# Side-chain changes in a minibinder against a cation-binding protein

The target is a cation-binding protein from a Magnetococcales bacterium.

Target sequence: MEKKIIPIVSELLKVQHSEILRDLIKLREQLNRPFSLKCLQKVRELLKVLDQRVLLHLTQEDQLLYPGLLTDRHPEIRKTASLFTKEMGGLGFEFSEYIHRWQSEQELIGHWDAFVADSHKIADQLLWRIDREENELFPLLEALDLN

Starting binder sequence: SRERERLKRFVREEAEEALEAARKLLKRVERSGSDSYEAFYKKRVLRAIIAVLASWLEDDDDDDEPVERLIAFLIFRPALVENLAERFEEEQRR

The two are predicted to dock like this:
């Protein structure tokens, strides 16, 4: 009974997923345009917003949610959390590395093509993780937490 | 309800403990003076945890929905901060 009162965190994480997806779409739209100083300014602002959202989101998942799920009483949840930790648990470190490399305006101007390639790679990793979580993990949490 | 208020008080106490632990750990990472990427990442993670906890603890005017979601989120948190401290200690010994 009391466990039914505590809400499933999956709804909070889904809202964060939607915000990240929106930011990734905006970033990719800028990357599809020819380089310009106006494009650079928009990209730098998008990176600041994206950094803040993704850092918080992945920190909540990797440092709080997943470690707790590894000890959940349901074997299905433990198994999925273990698999996702192994496959995707390093993304927070990789994203922070991407942000660190591309903080500098001089680095962006000097290596724009490399930045575009890195951005698509990190975006694909984020999208893949969000898809796996929403289609595989969160349905388990919602179903078993309600029962 | 009485059960909800007891849970909120318990979670607030746990959040305060975790906040103090995270702040201590952040100071230790900053004192190390390391410029390594690992130190940069650790500081970013700890600052994010501190920001969430500090913001939540300052907000006295909660509606029920955000509080319930935050409570569910925080249930897992104290053990995690302790695990971070152990990992950081192990890395420094190397």
């Amino acid at each position: 009974m009391e466990k039914k009162i505590i809400p499933i965190v999956s709804e909070l994480l889904k809202v964060q997923h939607s915000e990240i997806l929106r930011d990734l779409i905006k970033l990719r739209e800028q990357l599809n345009r020819p380089f310009s100083l106006k494009c650079l300014q928009k990209v730098r602002e998008l990176l600041k917003v994206l950094d803040q959202r993704v850092l918080l989101h992945l920190t909540q998942e990797d440092q709080l949610l997943y470690p707790g799920l590894l000890t959940d009483r349901h074997p299905e949840i433990r198994k999925t959390a273990s698999l996702f930790t192994k496959e995707m648990g390093g993304l927070g470190f990789e994203f922070s590395e991407y942000i660190h490399r591309w903080q500098s305006e001089q680095e962006l101007i000097g290596h724009w093509d490399a930045f575009v390639a890195d951005s698509h790679k990190i975006a694909d990793q984020l999208l893949w993780r969000i898809d796996r979580e929403e289609n595989e993990l969160f349905p388990l949490l919602e179903a078993l937490d309600l029962n | 309800s009485r059960e909800r208020e007891r849970l909120k008080r318990f979670v607030r106490e746990e959040a305060e403990e975790a906040l103090e632990a995270a702040r201590k750990l952040l100071k230790r990472v900053e004192r190390s003076g390391s410029d390594s990427y690992e130190a940069f990442y650790k500081k970013r993670v700890l600052r994010a945890i501190i920001a969430v906890l500090a913001s939540w603890l300052e907000d006295d005017d909660d509606d029920d929905e955000p509080v319930e979601r935050l409570i569910a989120f925080l249930i897992f948190r104290p053990a995690l901060v302790e695990n971070l401290a152990e990992r950081f200690e192990e890395e420094q010994r190397r």

All structures and binding effects here are computed predictions, not measurements.

## Round 1: A72M and F76Y

In the binder's helix 3, A72M and F76Y are predicted to be harmless but no better, so the starting design remains the reference. A72 grazes target V9, and F76 rests against target G68. The binder settles differently, with neither larger replacement keeping a steady contact.

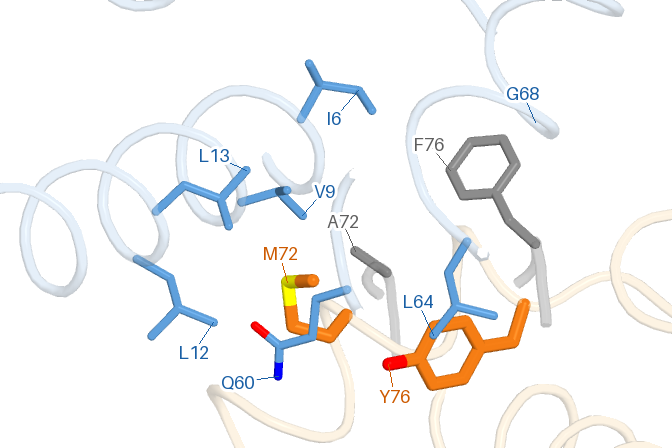
A72M and F76Y, with old side chains gray, new ones orange and target residues, including V9 and G68, blue. Only one of the repeated predictions is pictured each time, with dashes for its possible hydrogen bonds; some don't hold up in repeat predictions, and the text doesn't count them.

## Round 2: Y37N and R44Y

The helix 2 changes Y37N and R44Y score below the reference. Y37 lies across target F93, S96, E97 and H100. R44 forms a salt bridge with target D51, touches L55 and hydrogen-bonds to S96. The variant cannot be placed reliably, perhaps for want of the ring at 37, the charge at 44, or both.

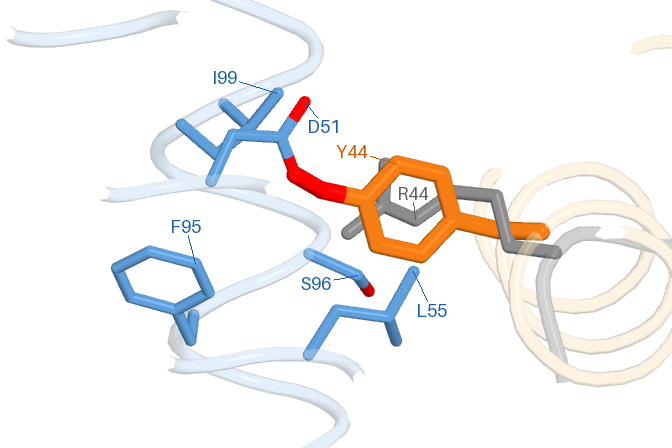
R44Y beside target D51, L55 and S96.

## Round 3: Y37P and R77N

Y37P with R77N comes out ahead in the prediction and becomes the reference. Proline keeps only the contact with target F93, suggesting that tyrosine's wider reach is dispensable. In the loop after helix 3, residue 77 trades contact with target L64 for a hydrogen bond to the backbone of target Q63. Either change could supply the gain.

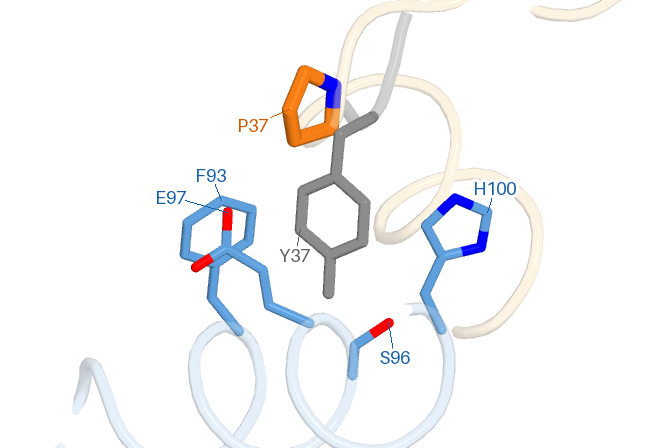
Y37P beside target F93, S96, E97 and H100.

## Round 4: R44W and F76L

With R44W and F76L, the design is far less likely to bind, by the model, and its placement becomes uncertain. Tryptophan cannot form the salt bridge to target D51. Leucine removes a ring that, in the current reference, nestles among target V9, L65 and L69.

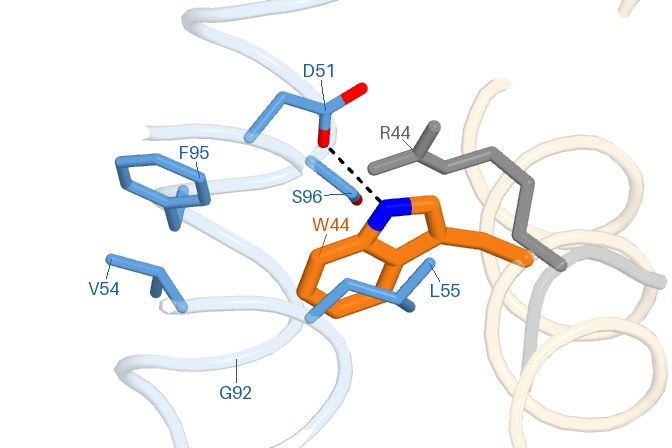
R44W near target D51, L55 and S96.

## Round 5: Y41M and I49S

Y41M and I49S together are predicted to be very harmful. On helix 2, Y41 covers target G92, F93 and S96, while I49 meets target T59 and Q63. Giving up a flat ring and a branched hydrocarbon may explain why no dependable arrangement emerges.

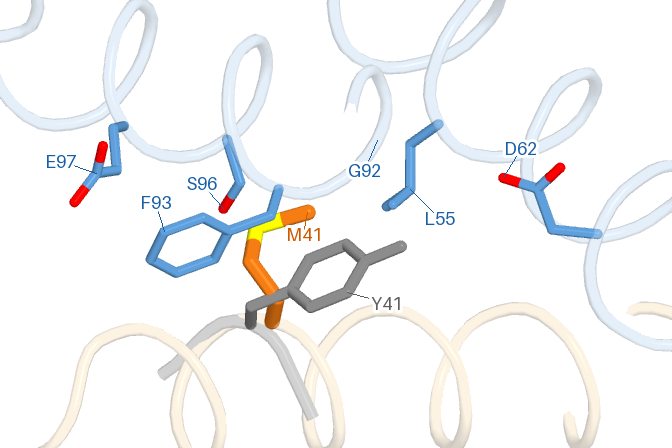
Y41M overlaid on the reference pose, near target G92, F93 and S96.

## Round 6: R44T and F73L

R44T with F73L scores far below the reference. Threonine is short and neutral, a poor substitute opposite target D51. On helix 3, leucine offers less surface than F73 does to target L12, Q60 and L64. The model finds no convincing complex.

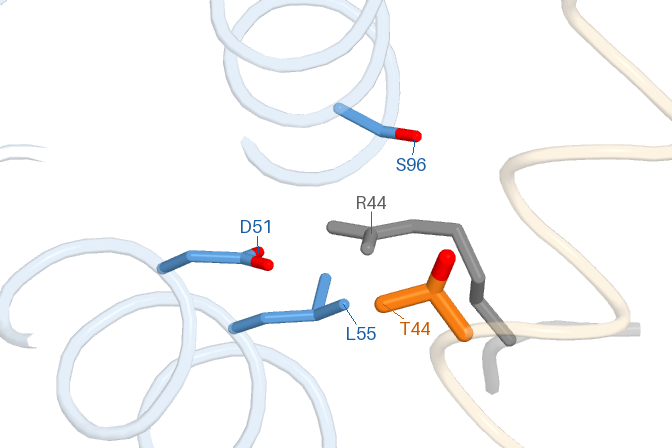
R44T with target D51, L55 and S96.

## Round 7: Y41V and E68P

Y41V and E68P fall far behind in the prediction, leaving the binder's position unresolved. Valine probably cannot span target G92, F93 and S96 as tyrosine does. E68 only brushes target I8, but proline there could disturb helix 3.

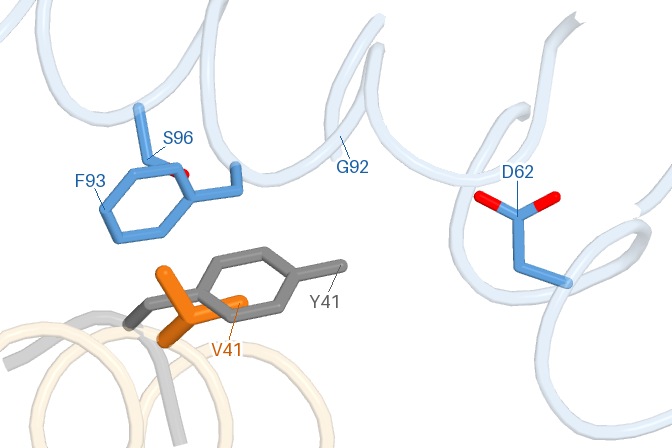
Y41V near target G92, F93 and S96.

## Round 8: E38R and F76R

E38R and F76R score about level with the reference and are not kept. Residue 38, on helix 2, touches target F93 with either charge. R76 leaves the hydrophobic patch for a salt bridge with target D72. The binder moves, gaining helix 3 contacts with target V9, L12 and L65 and losing helix 2 contacts with target L55 and L56, an apparently even trade.

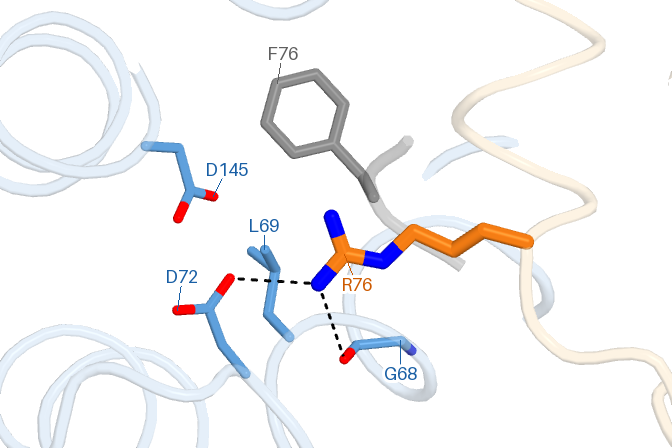
F76R near target G68 and D72, with the old binder overlaid on the new pose.

## Round 9: E68A and N77D

The pair E68A and N77D is predicted to be harmful. Neither new residue holds a contact, and binder V52 parts from target L56. Aspartate lacks asparagine's side-chain hydrogen-bond donor, which may explain the lost link to the backbone of target Q63.

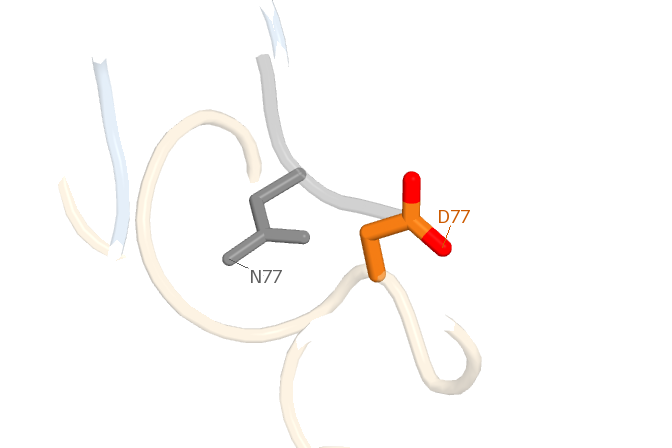
N77D, with the old binder overlaid on the new pose and no target residue close enough to draw.

## Round 10: P37N and R44I

P37N and R44I leave the design far less likely to bind, by the model, with no trustworthy placement. P37 touches target F93 in the reference, so its replacement may contribute. Isoleucine can reproduce neither arginine's salt bridge to target D51 nor its hydrogen bond to target S96.

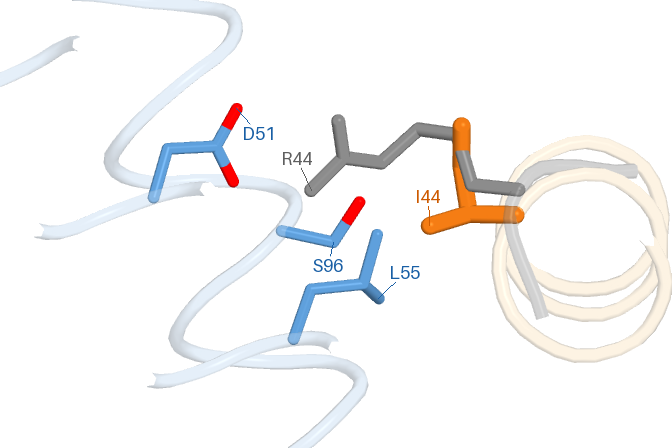
R44I overlaid on the reference pose, beside target D51, L55 and S96.

## Round 11: Y41P and A48E

Y41P with A48E scores far below the reference, and the geometry of the complex is uncertain. Proline removes the ring facing target F93 and may bend helix 2. Glutamate puts bulk and charge where the small A48 fits against target L55 and T59.

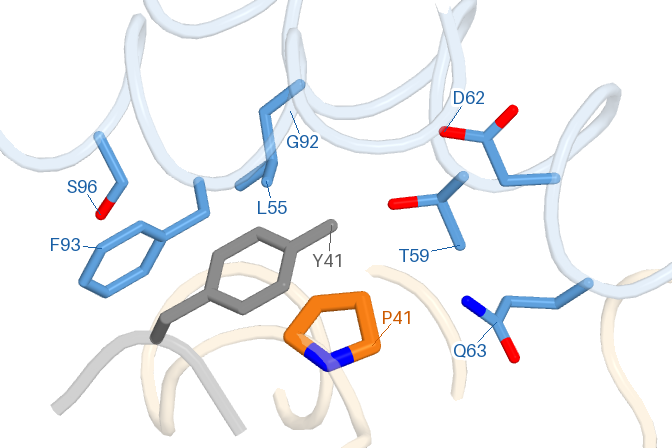
Y41P overlaid on the reference pose, near target G92, F93 and S96.

## Round 12: E68D and F76H

E68D and F76H come out far ahead in the prediction, giving a new reference. Histidine keeps the ring contacts with target V9, L65 and L69 and adds a hydrogen bond to target D145, apparently suiting a hydrophobic patch with an acidic edge. Binder D68, I71 and A72 now meet target P7, and binder W56 reaches target Q60, although V52 leaves target L56. The credit cannot be divided between the changes.

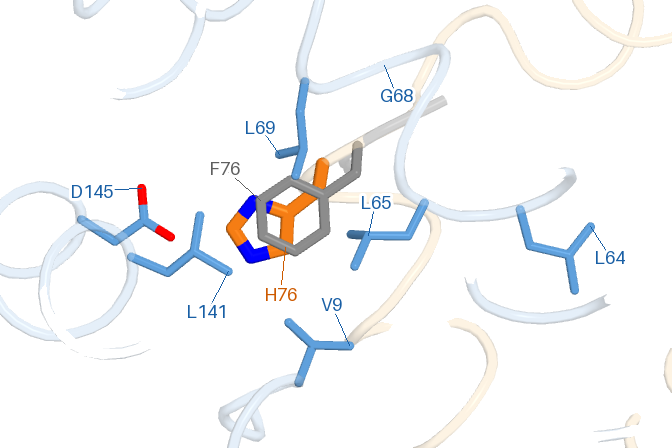
F76H among target V9, L65, L69 and D145.

## Round 13: D35E and R69Q

D35E and R69Q are predicted to be very harmful. Loop residue 35 has no lasting target contact in either form, and Q69, on helix 3, meets target L12 more fully than arginine does. The cost may lie elsewhere: binder W56 and D68 lose target Q60 and P7, respectively, and binder N77 loses its hydrogen bond, which in this reference goes to the backbone of target L64.

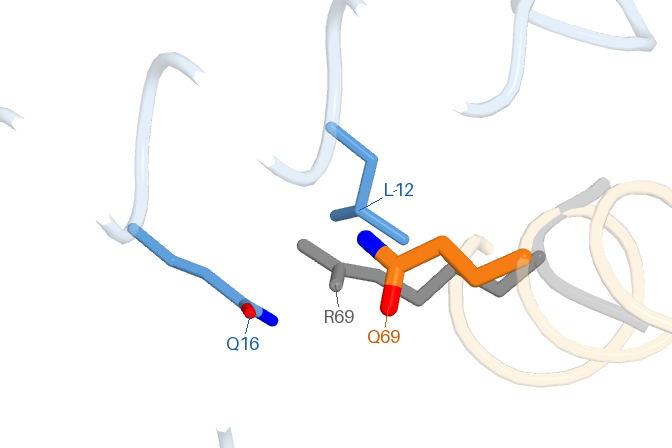
R69Q beside target L12 and Q16.

## Round 14: R44L and F88G

R44L with F88G falls far behind in the prediction, and no reliable complex results. Leucine cannot pair with the charge of target D51. Glycine removes the ring that lies against target Q63 and may loosen helix 4.

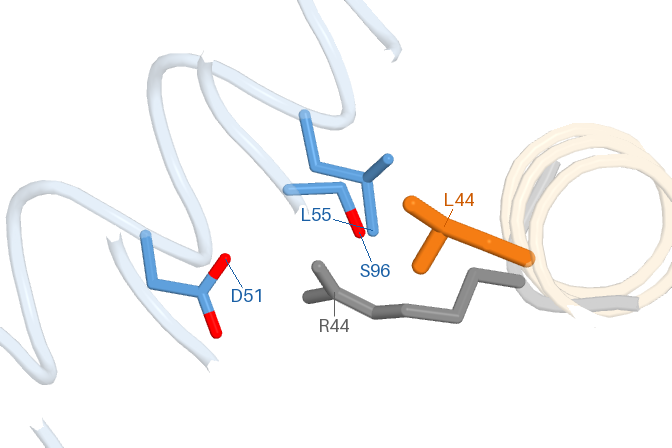
R44L overlaid on the reference pose, with target D51, L55 and S96.

## Round 15: F73Q and I75L

The helix 3 changes F73Q and I75L score far below the reference. F73 sits among target V9, L13, Q60, L64 and L65, a mostly hydrophobic surface that probably suits glutamine poorly, whereas I75 merely skims target I6. Neither replacement stays in contact, and the repositioned binder also loses contacts made by its A48 and W56.

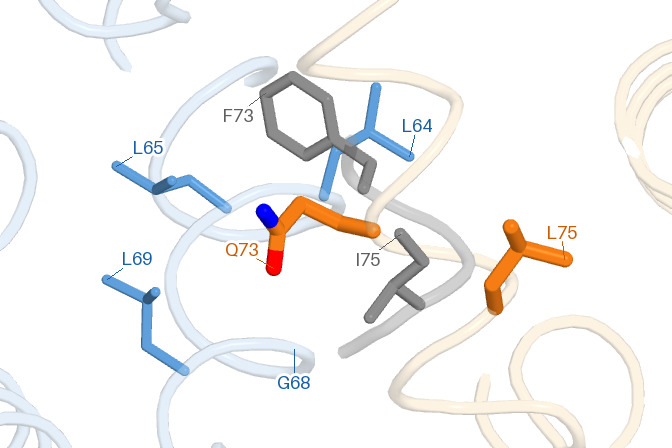
F73Q and I75L near target L64 and L65, with the old binder overlaid on the new pose.

## Round 16: V45L and I71W

With V45L and I71W, the design is much less likely to bind, by the model. On helix 2, L45 keeps target Q63 and adds T59. However, the binder moves, and its residues 68, 71 and 72 all lose target P7. The added bulk at either site may force this rearrangement.

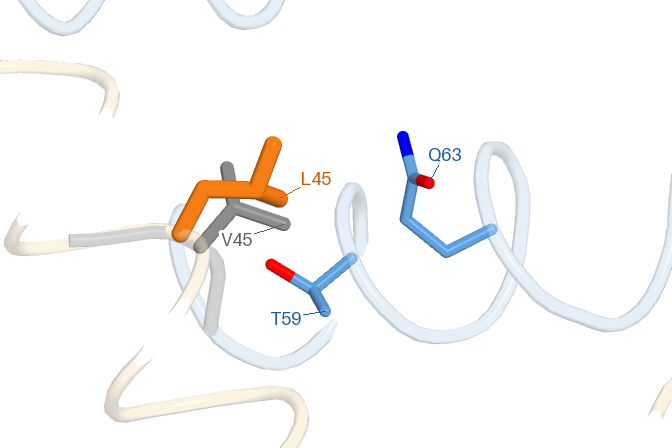
V45L beside target T59 and Q63.

## Round 17: L74V and P78A

L74V and P78A are predicted to be strongly harmful. Neither position, in helix 3 and the following loop, steadily touches the target before or after, so direct contacts do not explain the result. They may support the binder's shape, since it reseats and its A48 leaves target L55 and T59.

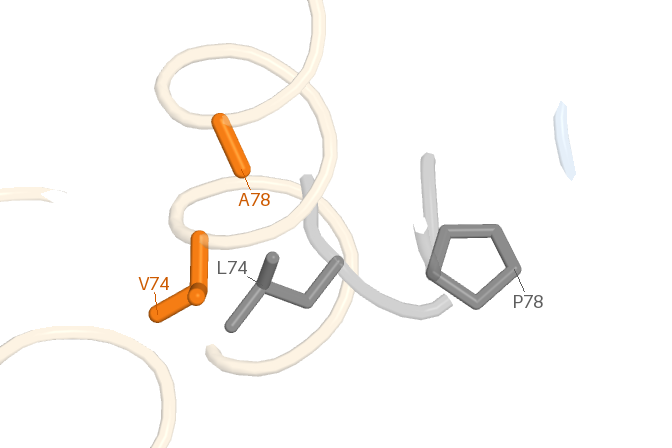
L74V and P78A, with the old binder overlaid on the new pose and no target residue near enough to show.

## Round 18: D60L and H76L

D60L with H76L scores far below the reference. Binder loop residue 60 has no stable target contact either way. L76 touches target I6 and V9 but gives up L65, L69 and the hydrogen bond to D145, while binder D68 and I71 lose target P7. This fits a preference for a polar ring at 76, though D60L may contribute.

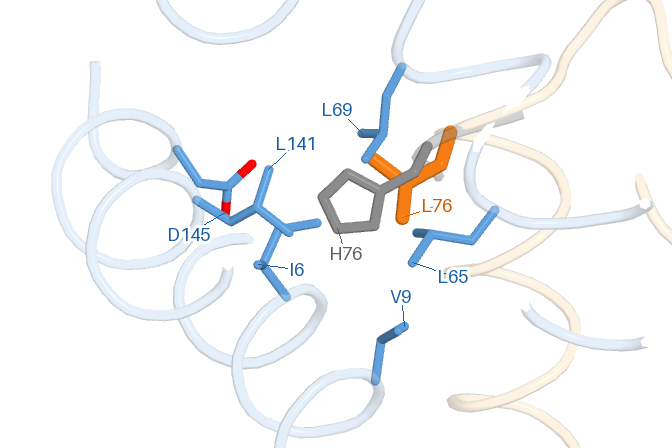
H76L among target I6, V9, L65, L69 and D145.

## The resulting design

The best design comes from round 12 and carries Y37P, E68D, F76H and R77N. It is far more likely to bind than the start, by the model, and its interface is predicted with confidence.

Final binder sequence: SRERERLKRFVREEAEEALEAARKLLKRVERSGSDSPEAFYKKRVLRAIIAVLASWLEDDDDDDEPVDRLIAFLIHNPALVENLAERFEEEQRR

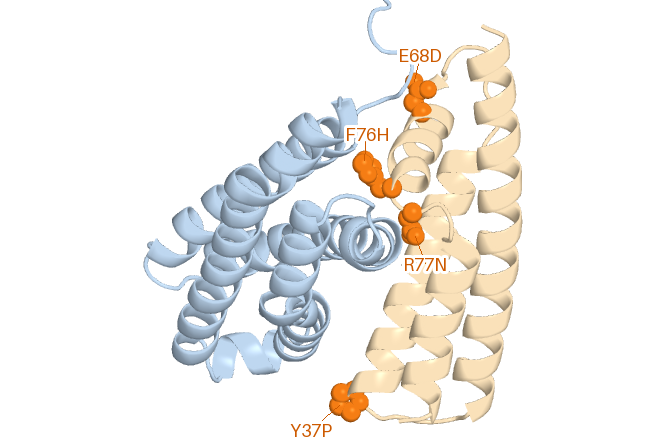
The final complex, with the target pale blue, the binder pale orange and side chains that differ from the start as orange spheres.

## What the target wants from a binder

Because the changes come in pairs, preferences at single positions are inferences. On helix 2, the predictions favor arginine at 44 to engage target D51 and S96, tyrosine at 41 against target G92 and F93, and small A48 with hydrophobic I49 near target T59. Every variant replacing R44 or Y41 falls behind, whereas proline suffices at 37.

On helix 3, they favor phenylalanine at 73 against the hydrophobic surface around target V9 and L65. At 76 they favor histidine, which combines ring contacts with a hydrogen bond to target D145, accompanied by D68, I71 and A72 around target P7. In the following loop, asparagine at 77 offers a hydrogen bond to the target backbone.

The predictions discourage removing the charge at binder position 44, removing the rings at 41 and 73, and enlarging 45 and 71 together. They also favor retaining binder L74 and P78, although neither steadily touches the target.